User: The target is TsaE, a bacterial protein involved in making the tRNA modification threonylcarbamoyladenosine.

Target sequence: MKEIKTFTSCRPEETEEFAVELAKLFKPGDVVLLNGDLGSGKTFLVKAICKIWQNLDEPSSPTFTLINHYQGRVPVNHFDFYRLTCVAELDQLGWEEWINNISVTFIEWPRLIEEQLDSFYKLTIEMKGNCRYFTLLRSEKKQ

Starting minibinder, 64 residues: MTTKEEIEAFLPKLERLMRERGLDPKLAVANLAQGLKNYLNGKITKASILAMKSVYERVLEKHQ

Predicted complex (target, then binder):
Amino acid sequence: MKEIKTFTSCRPEETEEFAVELAKLFKPGDVVLLNGDLGSGKTFLVKAICKIWQNLDEPSSPTFTLINHYQGRVPVNHFDFYRLTCVAELDQLGWEEWINNISVTFIEWPRLIEEQLDSFYKLTIEMKGNCRYFTLLRSEKKQ
Amino acid sequence: MTTKEEIEAFLPKLERLMRERGLDPKLAVANLAQGLKNYLNGKITKASILAMKSVYERVLEKHQ
């Protein structure tokens, strides 16, 4: 994994500023793994990016739906695998059919799927005090 | 037909065909059913719910 960017946010407005940077970076076909504890701001960040891409849907946490799709200038797939326990459940959702070259895919709680992916970003959110520390990594390919 | 009627008719077809093709349909059916609820509540657009249906149509096609 190669470090691409770090960011510190101590206010929602600063997280929205980071979302602008991420919206410029992420392109159709990208997969973004979101790693962070409950309440770390994973869904907030997805909402902020979707707003920049002018998505018409209102993003919400996909913890119960497992997969949400948002139409817009950049279509978004938004996964949350918190409730999943095994790889077989990923296959039953048809996870591979959701990932394509047209959409950006954000995956909350990505543990079960990370080993299945060749190319992705990994965004880790660590909470310390009133602040959130973002570390953006890129997967490295041998090909 | 309406978008609601289209998705409602597709859900039992999705369940039946997934079972016939050796797939457990519970999570896929639950996902699309919740998508329909979100559409009816104004949270997602017609284009979004139809895109979700299209994903499951491709899942069925690949597992014939």

Where does the binder sit?

Advisor: It covers TsaE's Leu56 to Glu58 loop, the strand and flanking residues from Thr65 to Gln71, and a mostly helical stretch from Glu89 to Trp98. The site mixes acidic and hydrophobic side chains, and the binder meets it with helices 2 and 3 and neighbouring loops. All structures and binding effects here are computed by a structure prediction model, with none measured in a laboratory.

User: What do D24A and N31M do to the starting design?

Advisor: This variant ranks worse. The binder's Asp24, in a loop, originally rests against target Gln92, while Asn31 in helix 2 hydrogen-bonds to the target backbone at Thr65 and Ile67. The variant has no reliable pose. Methionine cannot reproduce the amide's hydrogen bonds, a plausible cost, but either replacement could be responsible.

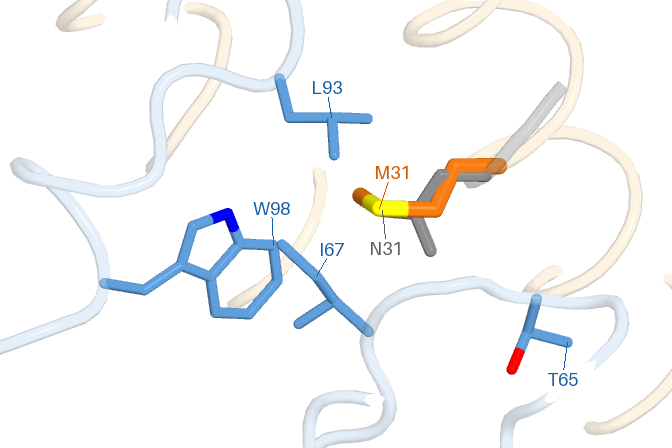
N31M beside target Thr65, Ile67, Leu93 and Trp98, with the old side chain gray, the new one orange and target residues blue. Only one of the repeated predictions is pictured each time, with dashes for its possible hydrogen bonds; the description keeps to bonds found in a majority of the models.

User: What about T45K?

Advisor: Predicted binding is essentially unchanged, so the start remains the running best. At this loop position, both threonine and lysine touch target Leu56 and hydrogen-bond through their backbone to Asp57. A backbone bond may explain why the side chain matters little.

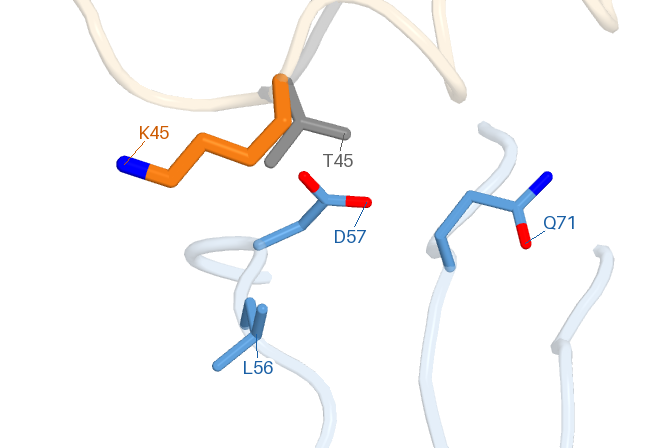
T45K with target Leu56, Asp57 and Gln71.

User: And D24K?

Advisor: It ranks about the same and is not kept. Lysine lies against target Gln92 as aspartate does, suggesting that this loop contact does not depend on the sign of the charge.

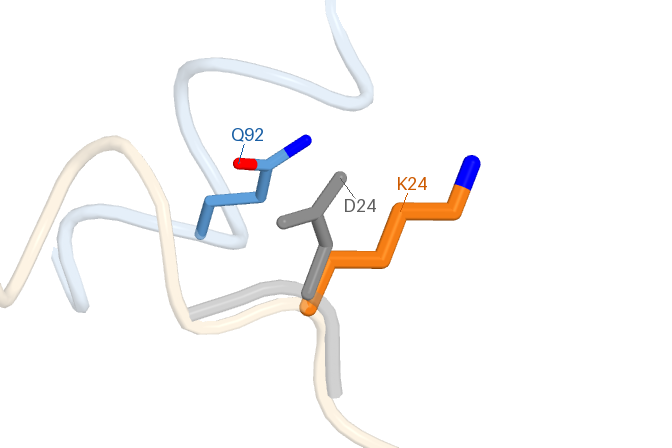
D24K next to target Gln92.

User: How do Q34H and K62P fare?

Advisor: The pair is far inferior by the score. In the running best, Gln34 in helix 2 meets target Thr65, and Lys62 in helix 3 forms a salt bridge with target Glu97. The variant cannot be placed confidently. Proline removes the charge and may disturb the helix end, though histidine could also contribute.

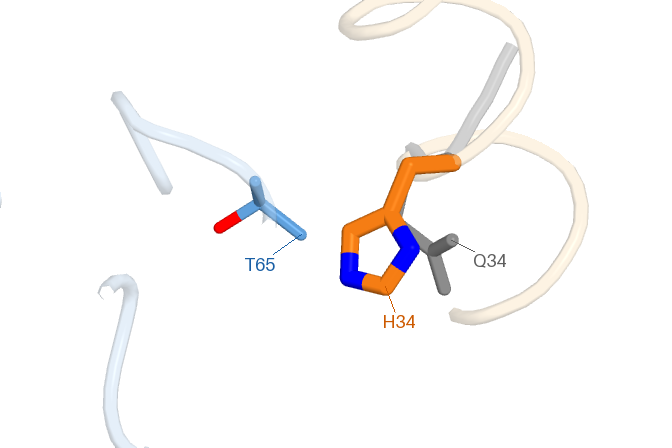
Q34H near target Thr65, overlaid on the earlier pose.

User: What happens with A28G and M52A?

Advisor: Predicted binding is much weaker. Ala28 in helix 2 only grazes target Gln92 and Leu93, while Met52 in helix 3 lies against target Trp98. The new contacts are uncertain. Glycine may loosen its helix, and alanine may leave a gap beside the tryptophan.

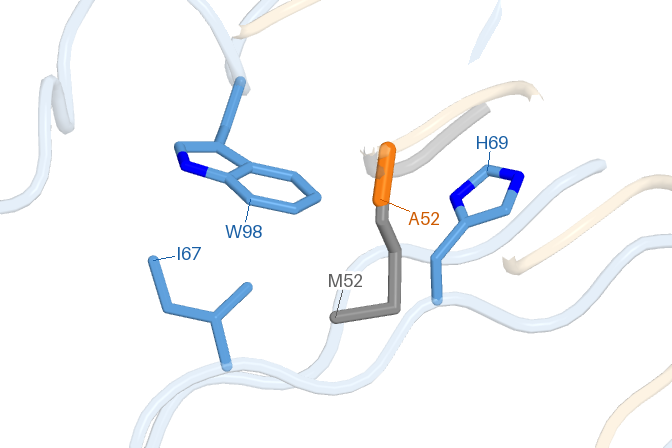
M52A on the earlier pose, with target Ile67, His69 and Trp98.

User: And A28F with M52W, at the same positions?

Advisor: This variant ranks worse, with no dependable pose. The large rings may crowd the places where alanine skims target Gln92 and Leu93 and methionine meets Trp98. Neither shrinking nor enlarging this pair helps.

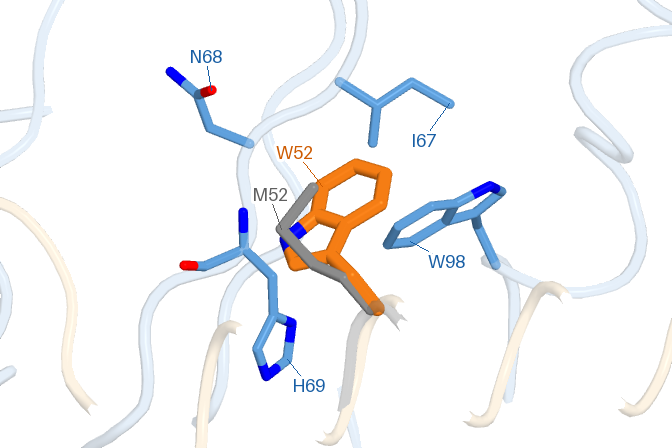
M52W on the earlier pose, with target Ile67, Asn68, His69 and Trp98.

User: What comes of I44R and S48K?

Advisor: They are predicted to diminish binding greatly. The binder's loop residue Ile44 touches target Asp57, and Ser48 in helix 3 hydrogen-bonds to that aspartate and the target's Gln71 backbone. Positive charges might seem suited to Asp57, yet no convincing pose emerges. Long side chains may not fit where serine makes short polar links.

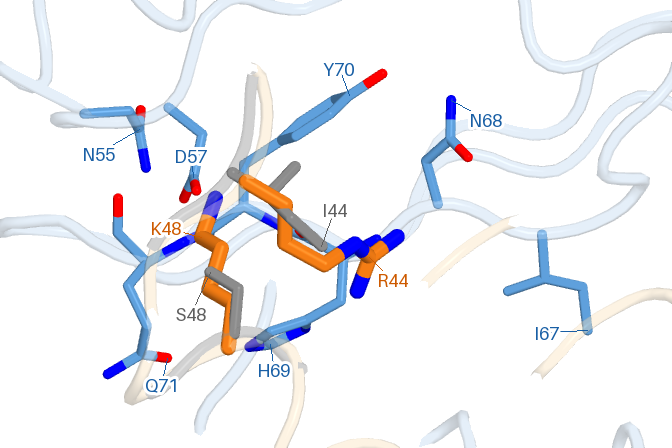
I44R and S48K on the earlier pose, near target Asp57, His69, Tyr70 and Gln71.

User: What does V55P do?

Advisor: It ranks far better and becomes the running best. In helix 3, proline contacts target Glu97 and Trp98 just as valine does. Elsewhere, binder Arg58 gains packing against Glu97, while binder Ala51 loses its contact with target His69. Proline usually disrupts helices, but here it may bend or restrain the backbone in a way that suits this surface.

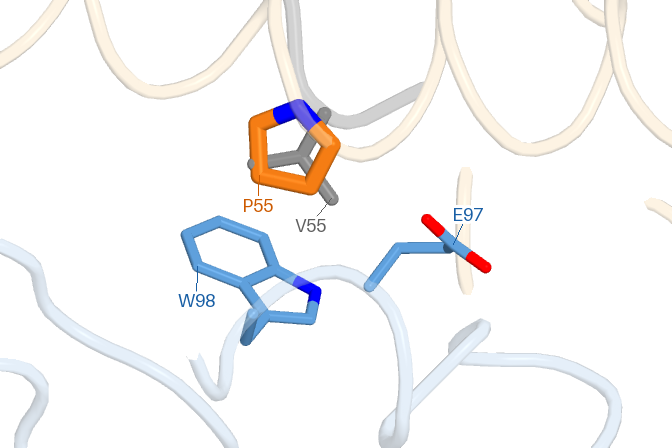
V55P with target Glu97 and Trp98.

User: With Pro55 carried forward, what about M52W and Y56Q?

Advisor: Predicted binding is much weaker. Met52 and Tyr56 in helix 3 both lean on target Trp98, and the variant's placement is unresolved. Tryptophan may be too bulky, while glutamine gives up an aromatic surface. Both variants containing M52W do poorly, but neither isolates it.

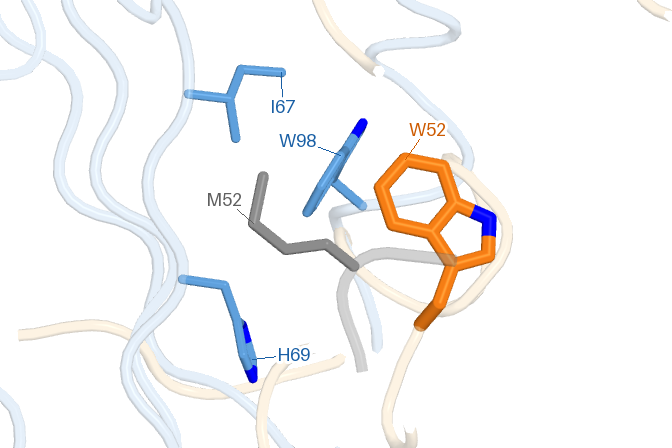
M52W overlaid on the earlier pose beside target Ile67, His69 and Trp98.

User: How about D24N and I44K?

Advisor: The variant ranks far worse. The original loop residues touch target Gln92 and Asp57, respectively, and their replacements have no trustworthy contacts to compare. Since position 24 tolerates lysine in the starting design, I44K is the likelier cause, though that is an inference.

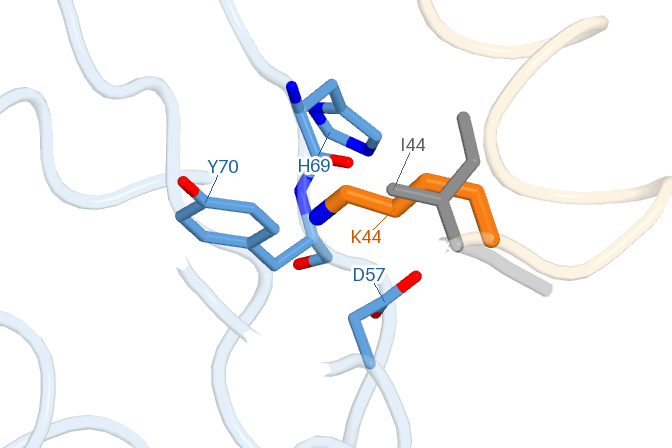
I44K on the earlier pose, with target Asp57, His69 and Tyr70.

User: And I44V with A47L?

Advisor: These are far inferior by the score, leaving the pose uncertain. Valine shortens the loop side chain that meets target Asp57, while leucine adds bulk in helix 3 where Ala47 meets target Gln71. Lost packing, crowding or both could be involved.

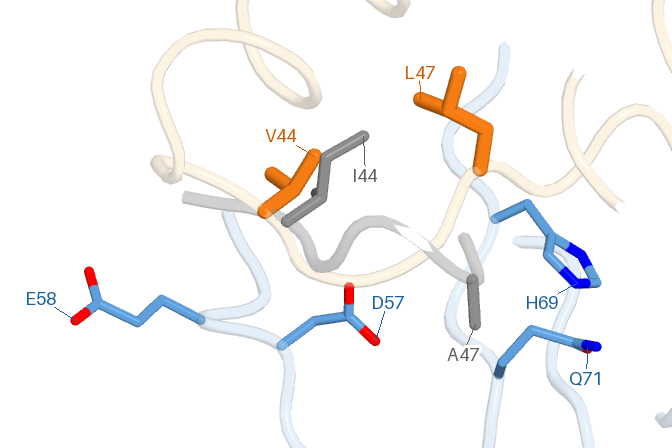
I44V and A47L on the earlier pose, with target Asp57, Glu58, His69 and Gln71.

User: What does A47E do alone?

Advisor: It is predicted to diminish binding sharply. Alanine's contact with target Gln71 gives way to an unreliable pose. Glutamate adds both size and negative charge at an already acidic site. A need for a small residue here would also fit the leucine variant.

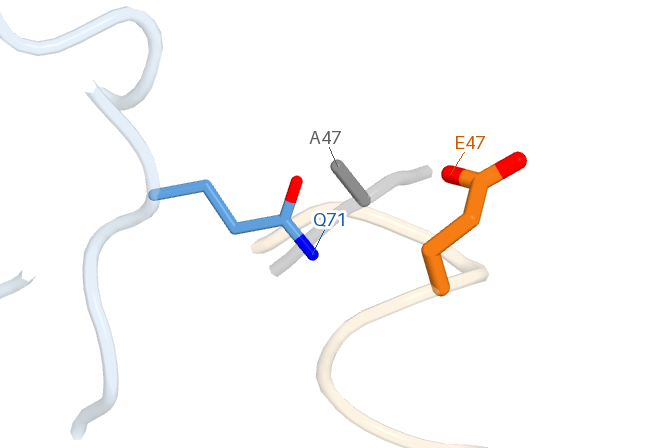
A47E beside target Gln71.

User: What about Y56R?

Advisor: It ranks far worse. Tyr56 in helix 3 sits against target Trp98, whereas the arginine variant has no well-defined placement. A flexible, charged side chain probably substitutes poorly for the ring, even with acidic target residues nearby.

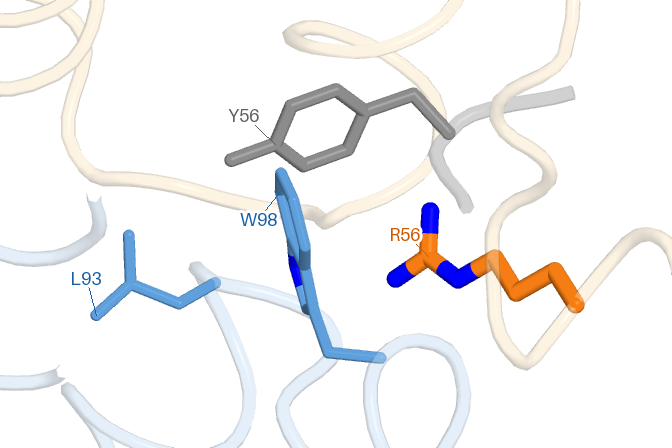
Y56R on the earlier pose, with target Leu93 and Trp98.

User: How do N38S and I44H compare with the running best?

Advisor: Predicted binding is far weaker. Asn38 in helix 2 brushes target Thr65 and Asn68, and the loop's Ile44 meets target Asp57. The new contacts cannot be established. Again a replacement of Ile44 accompanies a large loss, hinting that its shape matters, but always alongside another change.

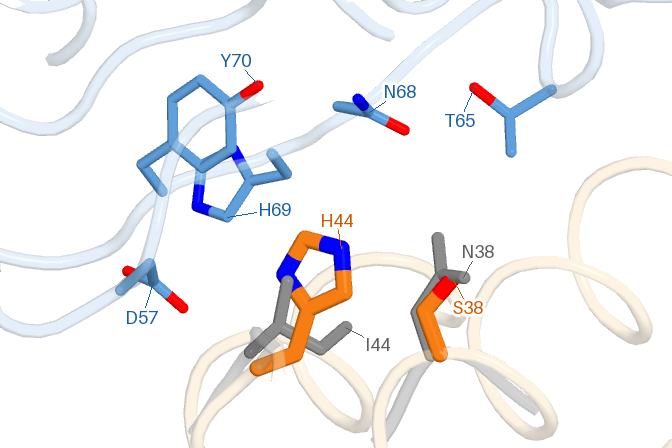
N38S and I44H on the earlier pose, near target Asp57, Thr65, Asn68 and His69.

User: What happens with Q34T and Y56N?

Advisor: This variant is far inferior by the score and lacks a credible pose. Threonine shortens helix 2's reach toward target Thr65, and asparagine removes helix 3's ring beside target Trp98. Losing the ring would fit the Y56R result, although Q34T may share the responsibility.

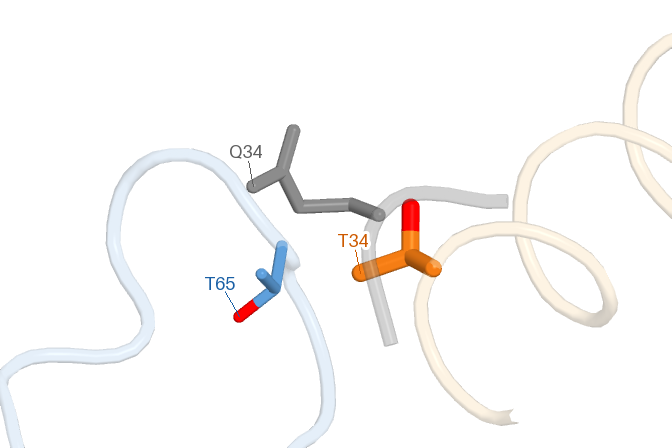
Q34T overlaid on the earlier pose next to target Thr65.

User: And L23I with V59L?

Advisor: The pair is predicted to boost binding and joins Pro55 in the running best. In the loop, Leu23 has no consistent target contact, while Ile23 lightly brushes target Gln92. In helix 3, Val59 meets target Glu97, while Leu59 lies against Gly94. Leucine's longer reach may suit the space beside a glycine, but neither replacement can be credited alone.

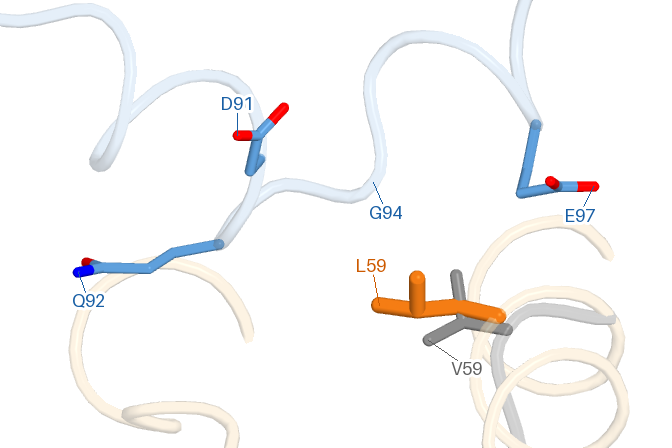
V59L with target Asp91, Gln92, Gly94 and Glu97.

User: From that design, what does P55N do?

Advisor: It ranks far worse. Asparagine keeps helix 3's contact with target Trp98 but loses the one with Glu97, and a new hydrogen bond from binder Thr45 to target Asp57 does not compensate. Since valine touches both Glu97 and Trp98 yet also trails proline, the ring's shape or backbone restraint probably matters.

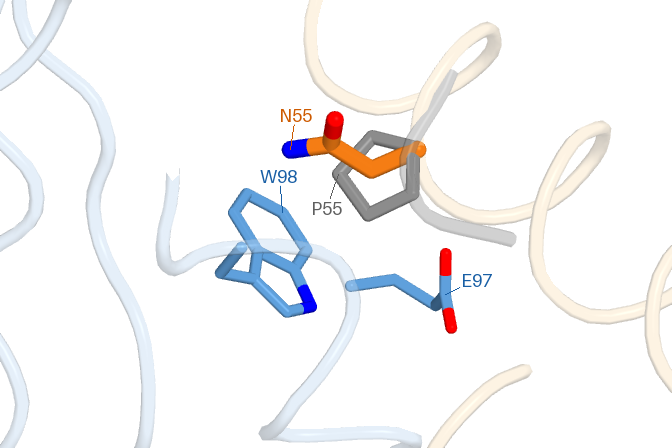
P55N beside target Glu97 and Trp98.

User: What about L27R?

Advisor: Predicted binding is much weaker. Leu27 in helix 2 nestles against target Leu66, Glu89 and Leu93, and with arginine the binder's position becomes uncertain. Putting a charge against those leucines likely costs more than any attraction to Glu89 returns.

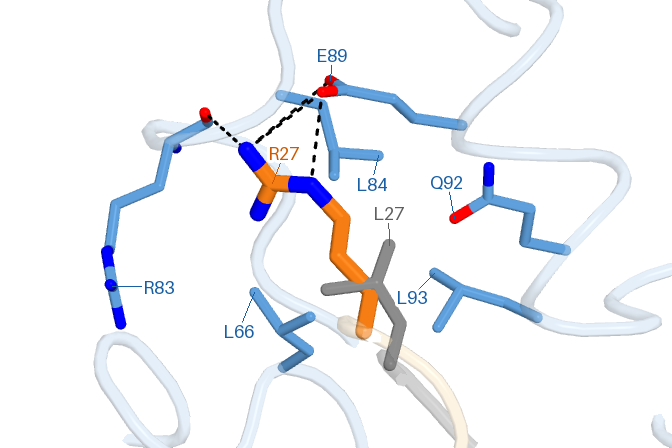
L27R among target Leu66, Arg83, Leu84, Glu89 and Leu93.

User: And L59I?

Advisor: It is inferior by the score, so leucine stays. Isoleucine keeps helix 3's contact with target Gly94 and adds one with Glu97, so the contacts do not explain the loss. Like valine, it branches close to the backbone, which may suit this helix less well.

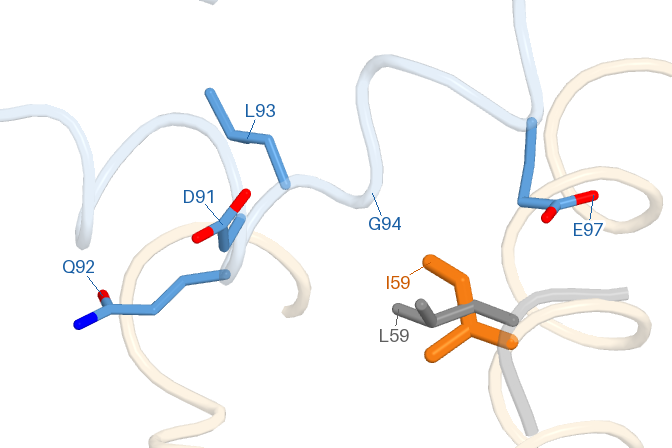
L59I with target Gln92, Leu93, Gly94 and Glu97.

User: Which design is best overall?

Advisor: The one carrying L23I, V55P and V59L. It ranks far better than the start, and its interface is predicted with confidence.

Final sequence: MTTKEEIEAFLPKLERLMRERGIDPKLAVANLAQGLKNYLNGKITKASILAMKSPYERLLEKHQ

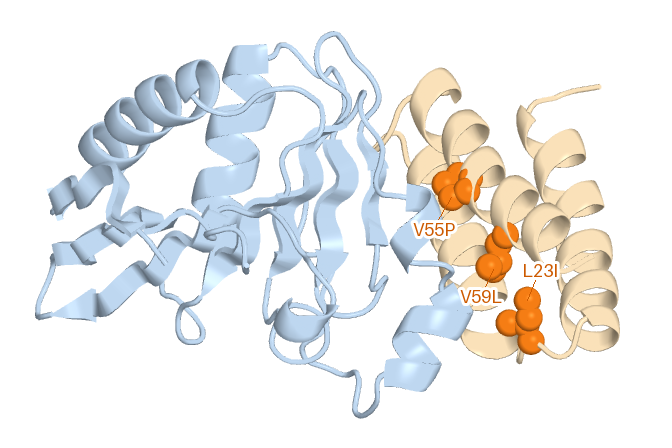
The whole final complex, with the target pale blue, the binder pale orange and side chains that differ from the start as orange spheres.

User: What does this target want from a binder?

Advisor: The predictions favor fitted hydrophobic packing: binder Leu27 against target Leu66 and Leu93, and binder Met52, Pro55 and aromatic Tyr56 around target Trp98. Proline at 55 has the clearest individual support. Leucine is favored over isoleucine at 59, beside target Gly94, while Ile23's own contribution is unknown.

Polar contacts surround that packing in the model. Binder Asn31 hydrogen-bonds to the target backbone at Thr65 and Ile67, and the small Ser48 links to target Asp57 and Gln71. The backbones of binder Lys43 and Thr45 bond to target Glu58 and Asp57, respectively. The binder's positive Arg58 and Lys62 form salt bridges with target Glu97, and Lys62 also reaches Glu96.

The predictions also favor keeping binder position 47 small and, on the evidence of paired replacements only, retaining Gln34 and Ile44. Positions 24 and 45 accept lysine without gain. What to avoid is arginine at 27 or 56, glutamate at 47 and asparagine at 55, and more generally trading a close packing contact for a positive charge just because the site is acidic.